# Shaping a minibinder for a short-chain dehydrogenase

A phenylalanine on one strand of the target offers a binder two things: a backbone to hydrogen-bond with and an aromatic ring to pack against. The target is a short-chain dehydrogenase from an unclassified Exiguobacterium, and its designed partner is a 90-residue minibinder. All structures and changes in binding here come from computation, not experiment.

The target sequence, possibly one domain of the enzyme: MRPLTLITGVSRDKGIGAAIARKLAKEGHDLYLTHWTPFDGTDGVGAEPDFIHQFVDELQTLGARVAHEPYDLASGDAEGLLDRIEATLGVPSRLINNATFERHVNVDSFTTETLRAHYLVNNEGTFGLTFAFIERYKRAGLHDGRILFMVSGGPDATGSR

The starting binder: MDDLEDIIEAIVDDDDDDDDLDIFLIPLDENGSIARLYEFRRNDDGKLEAIEAFAKNVGDDNDEEILKYIEEYIFFSMFAKIIFDDDDDD

This is the structural model for those sequences.
Amino acid sequence: MRPLTLITGVSRDKGIGAAIARKLAKEGHDLYLTHWTPFDGTDGVGAEPDFIHQFVDELQTLGARVAHEPYDLASGDAEGLLDRIEATLGVPSRLINNATFERHVNVDSFTTETLRAHYLVNNEGTFGLTFAFIERYKRAGLHDGRILFMVSGGPDATGSR
Amino acid sequence: MDDLEDIIEAIVDDDDDDDDLDIFLIPLDENGSIARLYEFRRNDDGKLEAIEAFAKNVGDDNDEEILKYIEEYIFFSMFAKIIFDDDDDD
Repeated sequence: MRPLTLITGVSRDKGIGAAIARKLAKEGHDLYLTHWTPFDGTDGVGAEPDFIHQFVDELQTLGARVAHEPYDLASGDAEGLLDRIEATLGVPSRLINNATFERHVNVDSFTTETLRAHYLVNNEGTFGLTFAFIERYKRAGLHDGRILFMVSGGPDATGSR
Repeated sequence: MDDLEDIIEAIVDDDDDDDDLDIFLIPLDENGSIARLYEFRRNDDGKLEAIEAFAKNVGDDNDEEILKYIEEYIFFSMFAKIIFDDDDDD
């Protein structure tokens, strides 16, 4: 059976998430991709629809079954996302937490609103998805499971705690 | 280890701007339990390599401890950026 990998935050051709997706497709994985732009609907331009459609075509040419959807990690609807994935491609055995929210701030410019936005995506949304993924992985009796977290600006910038 | 670990090493080793990127990899067994945690870090030669960050411990609570460690890492990395960022030359 082909492993199914869920990758969050695949919205750019030159991102690490896209690179992982290509390599996994070549290695016989099926893929479910999410994407979300921080500029959708408020301060930015919309998503790049041409990218995701061209990228899905590329992955399918490599032999993968591929589905995708916009998903905002801040929504906290991990159960709904996983329900849709299971209805479409099956239960994933691998989760790539590639989506992050980061706004450049410092002690003079940060606000509690910015802190909350980081937390909703990077902590609550990501770990809500991870816990839901683990529970479904466990119930399905899958094997060779992997969870990847990509984190920018780790504690080494301040020294290890 | 599988192709994901090799993929990470190949991809991140070719990217000059990923000095700040930390990668954690958790293999799961068929019960959904976490046996260990790998962290990808650059060695003295600048190459990315997987280092086992957590060893198997006593008790059945390793899964929560490892996930909590990563969650705290993510949370405190934001504060590190806030405190030590001097308005970079952007």

The binder's first strand pairs with the target strand carrying that phenylalanine, F149. Its first helix rests against target A19, I20 and K23, while its second runs along target L115, Y119, N123 and F127. Each mutant is made from, and compared with, the best binder so far, called the template.

## 1. D2Y/G32E

D2Y/G32E is expected to reduce affinity sharply. In the template, loop residue D2 forms a salt bridge with target R146, and G32, in another loop, grazes target I134, Y137 and K138. Tyrosine removes a charge, while glutamate adds bulk where glycine may allow a tight turn. The mutant cannot be placed reliably on the target, so either explanation is conjecture.

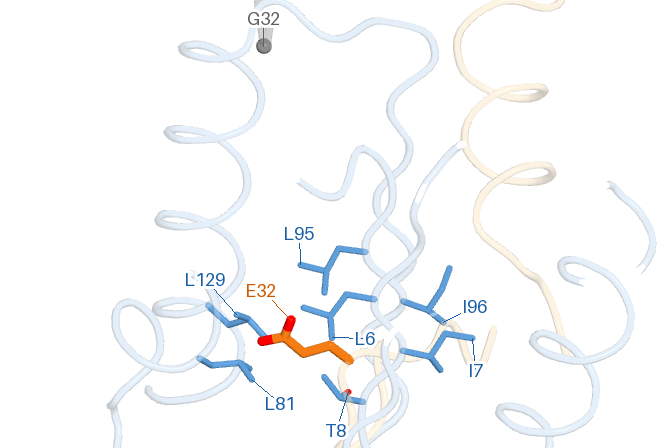
G32E overlaid on the template's pose, with the old residue in gray, the new in orange and target residues, including L6, I7 and I96, in blue. Each close-up shows one of several predicted models, with close polar atoms joined by dashes; the text goes by what most predictions agree on, which may be fewer bonds.

## 2. Y73K/I74Y/A80L

Y73K/I74Y/A80L, all in the second helix, is predicted to be deleterious. Y73 packs against target V151, which lysine only brushes. Tyrosine at 74 gains a hydrogen bond to target T100 but gives up isoleucine's contacts with target N122 and F127, and binder E71 loses its bond to target N123. Position 80 makes no lasting contact either way. The losses seem to outweigh the new bond.

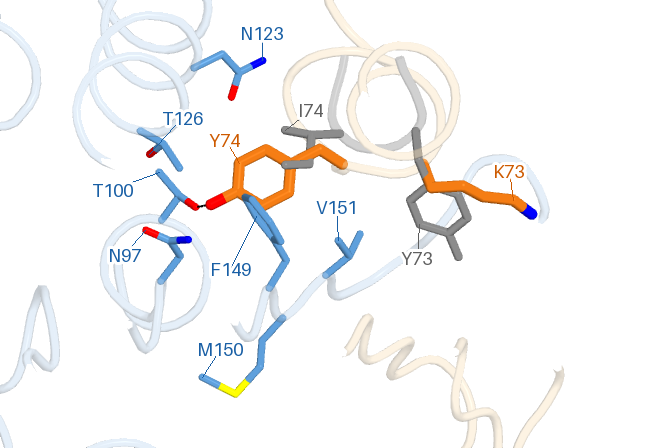
I74Y and Y73K with target T100, N123, F149 and V151.

## 3. L28K/E30D/D87Q

By the model, L28K/E30D/D87Q is far less likely to bind. L28, on the first strand, nestles against target Y137, G145 and I147, whereas loop residues E30 and D87 have little contact. No dependable pose emerges, but a charged lysine in leucine's largely nonpolar niche is a plausible cause.

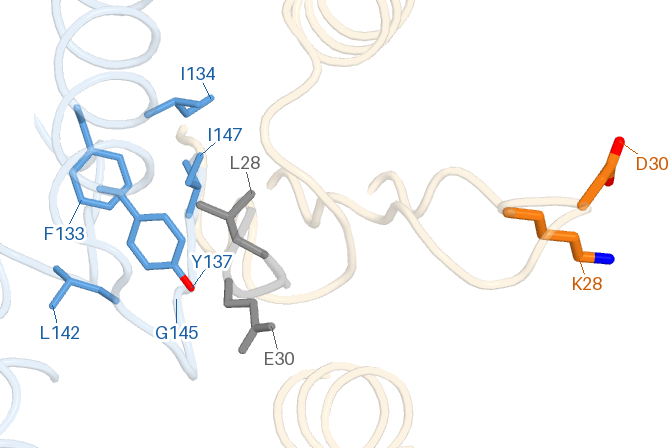
L28K and E30D overlaid on the template's pose, with target I134, Y137, G145 and I147.

## 4. L25M/I26K

The strand mutant L25M/I26K is predicted to be strongly deleterious. In the template, L25 lies against target R146 and L148, and I26 pairs its backbone with target I147. The mutant's placement is uncertain. A long, charged lysine may sit poorly beside this hydrophobic strand, though its effect cannot be separated from the methionine's.

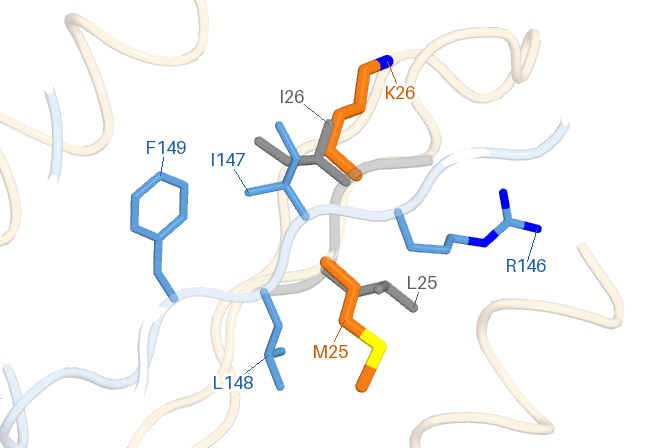
L25M and I26K with target R146, I147, L148 and F149.

## 5. L21I/D22I/F75I

L21I/D22I/F75I is predicted to be neutral, so the template stays. On the strand, position 21 still touches target M150, and 22 keeps its backbone bond to target V151, which needs no particular side chain. In the second helix, I75 retains phenylalanine's contact with target Y119 and adds target N123, while neighboring I74 lets go of target N122.

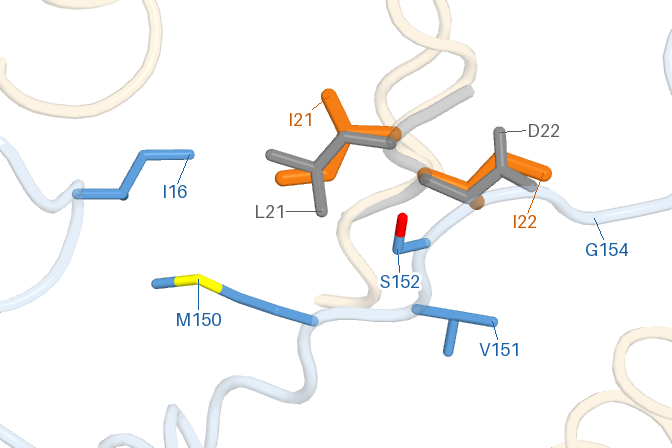
D22I and L21I with target I16, M150, V151 and S152.

## 6. D2E/N31E/D87Q

Affinity is expected to hold steady with the loop mutations D2E/N31E/D87Q, which are not kept. Position 2 loses its salt bridge to target R146, and positions 31 and 87 lose glancing contacts. That bridge appears dispensable. The tolerance of D87Q also points suspicion in mutant 3 toward the other two mutations.

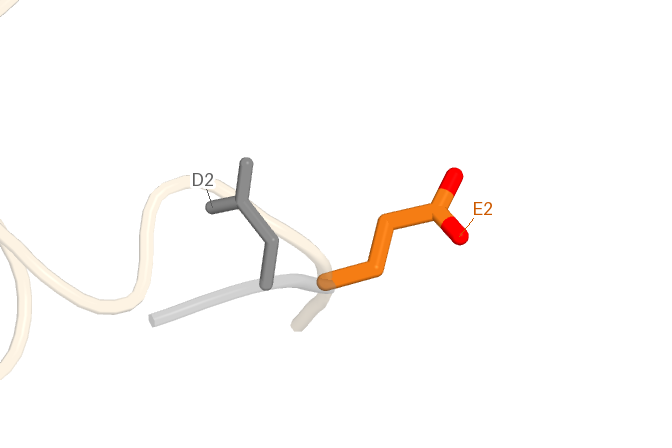
D2E, with the template overlaid on the mutant's pose.

## 7. E71Q/D87A

E71Q/D87A makes the design much less likely to bind, by the model. E71, in the second helix, contacts target N123 and F127 and has a backbone hydrogen bond to the former. The mutant adopts a different pose, in which neither new residue holds the target. Glutamine is nearly glutamate's shape and D87 only skims target N106, so the contacts do not explain so large a change.

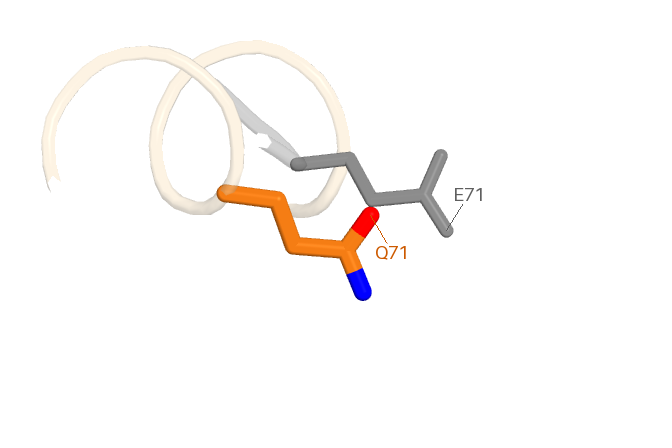
E71Q, with the template superimposed on the mutant's pose.

## 8. P27I/D63K

P27I/D63K is expected to enhance affinity and becomes the template. I27 keeps proline's contact with target R146, and neighboring I26 now packs against target I147. In the second helix, K63 reaches target I134, where aspartate had no stable partner. Isoleucine generally suits a strand better than proline, and lysine's long hydrocarbon stem can cover a nonpolar surface, so either or both may help.

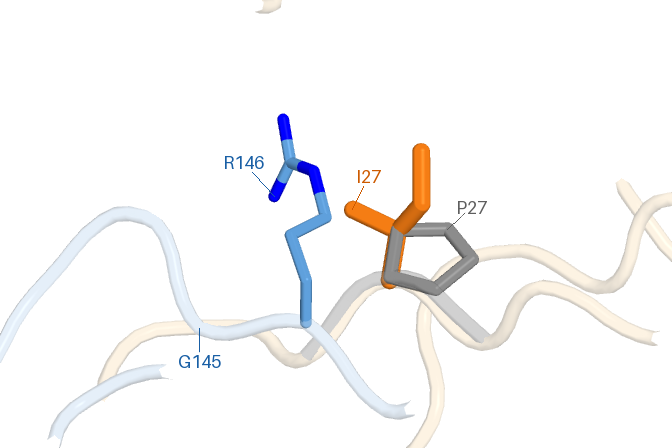
P27I with target G145 and R146.

## 9. L4A/E71G

A large drop in affinity is expected for L4A/E71G. L4, in the first helix, sits against target I96, R146 and L148, while E71 meets target N123 and F127. Both positions lose their contacts, and the binder settles differently. Trimming these side chains probably weakens the footing of both helices, and glycine may also destabilize the second.

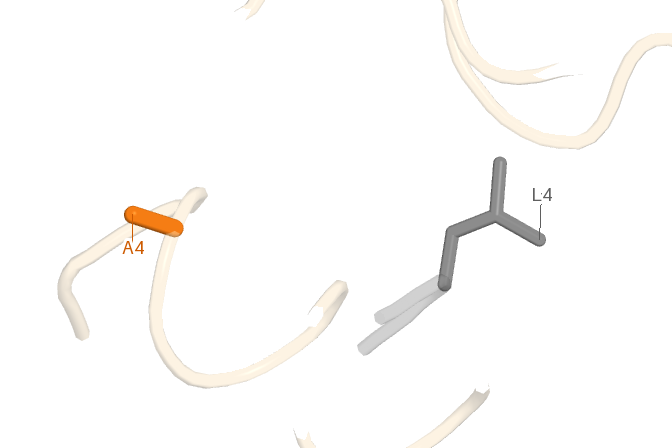
L4A, with the template overlaid on the mutant's pose.

## 10. L4M/A10V/E30K

The model rates L4M/A10V/E30K less likely to bind. The pose changes, with M4 leaving leucine's site and merely brushing target I16 and A19. Positions 10 and 30 lose their faint contacts. Methionine is hydrophobic too, so leucine's branched shape may matter, although the other mutations could be responsible.

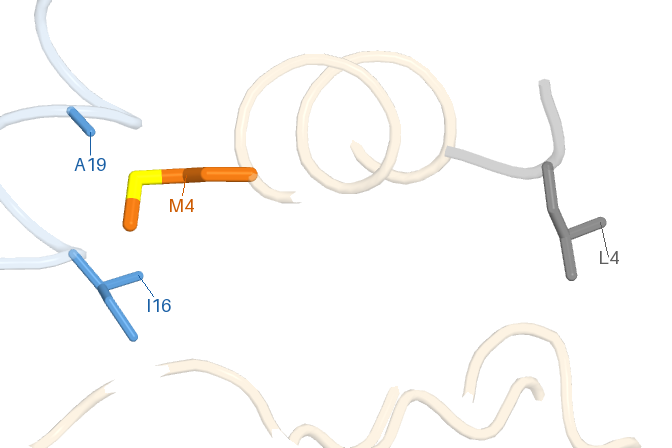
L4M with target I16 and A19, the template overlaid on the mutant's pose.

## 11. I7L/A80R/I83L

The prediction for I7L/A80R/I83L is neutral, leaving the template as it is. In the first helix, L7 keeps target I20 and L24 but drops target K23. In the second, R80 gains a light touch on target P155, and L83 loses one on target V107. The main hydrophobic packing survives, which may be why little changes.

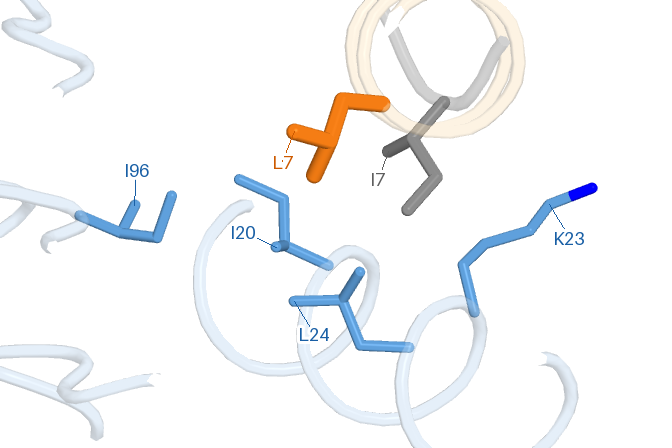
I7L with target I20, K23, L24 and I96.

## 12. D22N/I26N/I70Q

D22N/I26N/I70Q is expected to leave affinity about the same and is not carried forward. Both asparagines preserve the strand's backbone bonds, to target V151 and I147, and N26 adds another hydrogen bond to the latter's backbone. Q70 lies against target F127 and F149, as isoleucine does. Uncharged polar side chains seem acceptable here when pairing and packing persist.

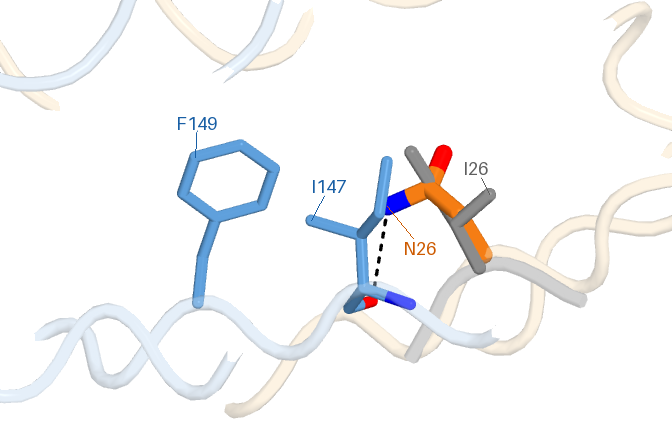
I26N with target I147 and F149.

## 13. I70L/E71Q

I70L/E71Q is predicted to be deleterious. L70 retains target F127 and F149, while Q71 keeps the backbone bond to target N123 but stops packing against it. Binder F24 and L67 both lose contact with target F149, suggesting a looser fit around that ring. E71Q also appears in mutant 7, which makes it a suspect, though neither mutant isolates it.

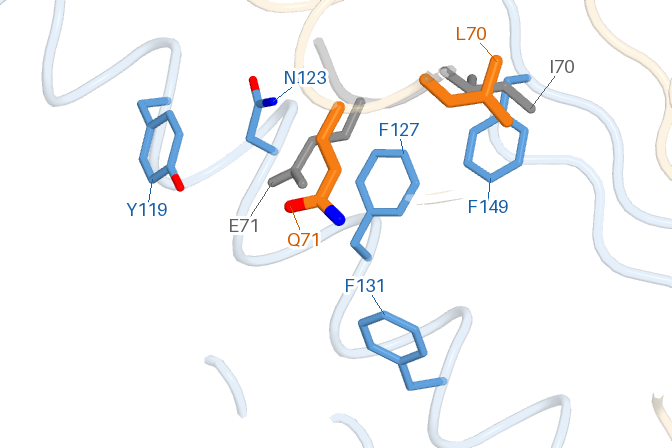
E71Q and I70L with target Y119, N123, F127 and F149.

## 14. L4Q/F84G

L4Q/F84G is expected to reduce affinity. The binder shifts, and polar Q4 just grazes target I16 instead of filling leucine's place by target I96, R146 and L148. Glycine at 84 removes the second helix's contact with target R161. As with alanine and methionine, replacing L4 accompanies a new pose, hinting that leucine helps seat the first helix.

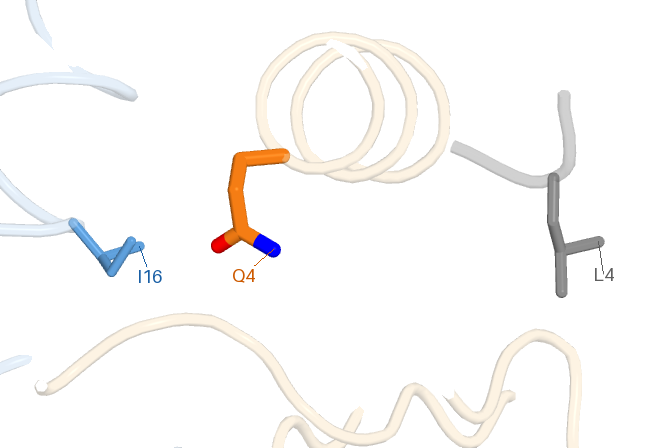
L4Q with target I16, the template overlaid on the mutant's pose.

## 15. D3E/L67V

With D3E/L67V, binding is less likely, by the model. In the first helix, E3 trades an awkward approach to the like-charged target E27 for a salt bridge to target R94 and a hydrogen bond to target H29. In the second, however, L67 spans target F127, T130, F131 and F149, of which the shorter valine reaches only F131. Lost packing in this aromatic cluster probably outweighs the polar gains.

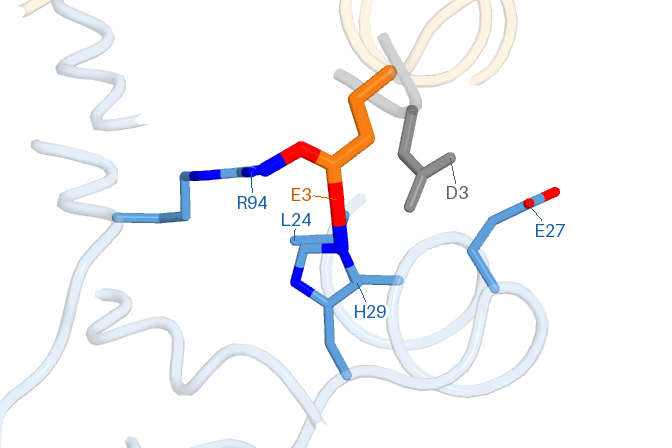
D3E with target L24, E27, H29 and R94.

## 16. I23V/L25F/F76H

A deleterious effect is predicted for I23V/L25F/F76H. On the strand, both new residues still meet target L148, and F25 keeps target R146, but binder L4 loses its contact with that arginine. In the second helix, H76 gives up phenylalanine's packing against target P155. Crowding by the larger F25 or reduced hydrophobic cover at 76 could each contribute.

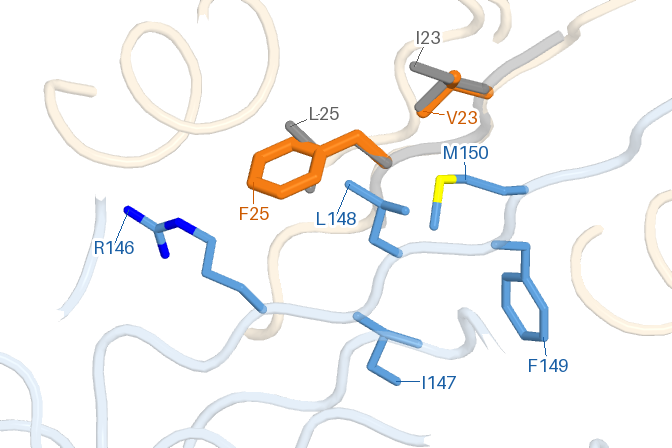
L25F and I23V with target R146, L148 and M150.

## 17. D22V/E71H/I82L

D22V/E71H/I82L is predicted to be beneficial and becomes the template. H71 keeps glutamate's contacts, adds a further hydrogen bond to target N123 and packs against target Y119. A ring that can hydrogen-bond seems well suited to this partly aromatic, partly polar patch. V22, a good strand former, retains the backbone bond to target V151, and L82 holds target V105 and F110 while releasing target N106. Binder D18 also gains a bond to target S152. No single mutation can be given the credit.

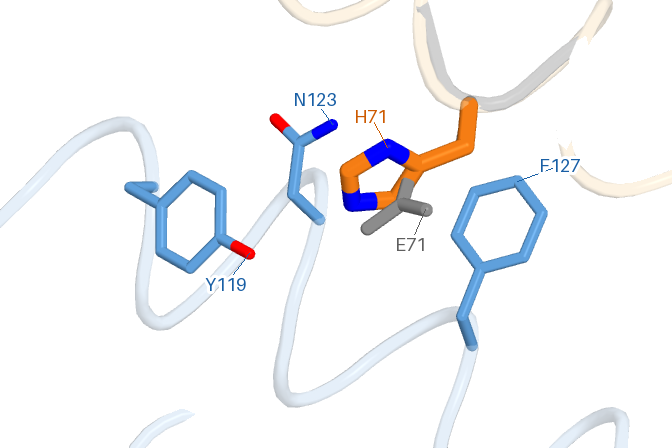
E71H with target Y119, N123 and F127.

## 18. D15E/L67R/Y73W

D15E/L67R/Y73W is expected to reduce affinity greatly. R67 brings a charge against target F127 and F131 and loses target F149. W73 keeps target V151 but sheds tyrosine's packing along target G154, P155 and D156, together with its hydrogen bond to the last. Binder F75, F76 and S77 lose contacts too, while loop residue E15 only skims target K14. The damage probably lies in the second helix.

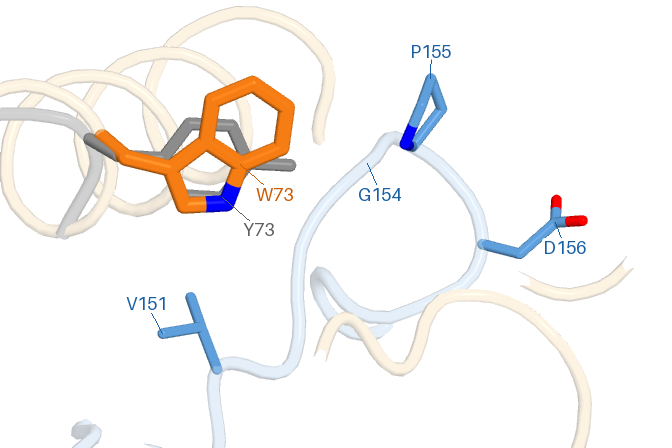
Y73W with target V151, G154, P155 and D156.

## What this target wants from a binder

The best design is mutant 17, which carries D22V/P27I/D63K/E71H/I82L relative to the start. By the model, it is far more likely to bind than the starting design, and its interface is predicted with confidence.

Its sequence: MDDLEDIIEAIVDDDDDDDDLVIFLIILDENGSIARLYEFRRNDDGKLEAIEAFAKNVGDDNKEEILKYIHEYIFFSMFAKLIFDDDDDD

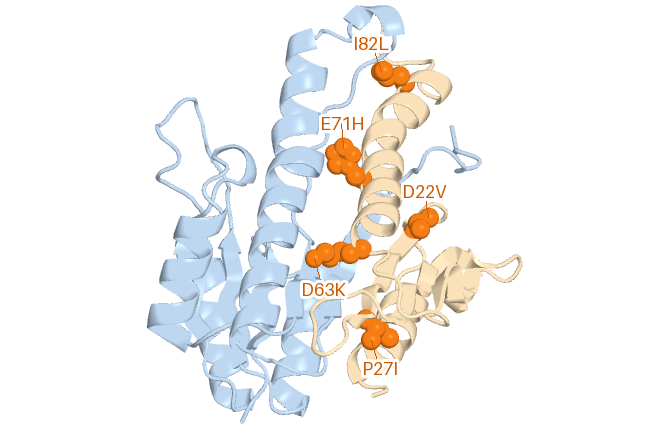
The whole final complex, with the target in pale blue, the binder in pale orange and side chains that differ from the start as orange spheres.

The predictions favor a binder strand whose backbone, at positions 22, 24, 26 and 28, pairs with target V151, F149, I147 and G145. Position 22 accepts varied side chains. The favored strand has isoleucine at 27, phenylalanine at 24 against target F149, and leucine at 28 beside target Y137. Mutants with lysine at 26 or 28 fare badly.

In the first helix, the predictions favor leucine at 4 and a branched hydrophobic residue at 7. In the second, they favor leucine at 67 to fill the target's phenylalanine cluster, histidine at 71 for target Y119 and N123, and tyrosine at 73 to reach target D156. Binder K63, I74 and L82 extend the packing along that helix.

Changes to avoid include replacing L4, shortening or charging L67, and putting glycine or glutamine at 71. Because the mutations come in groups, these preferences remain inferences. Together they suggest that preserving strand pairing and close hydrophobic packing matters more than adding a salt bridge at the edge.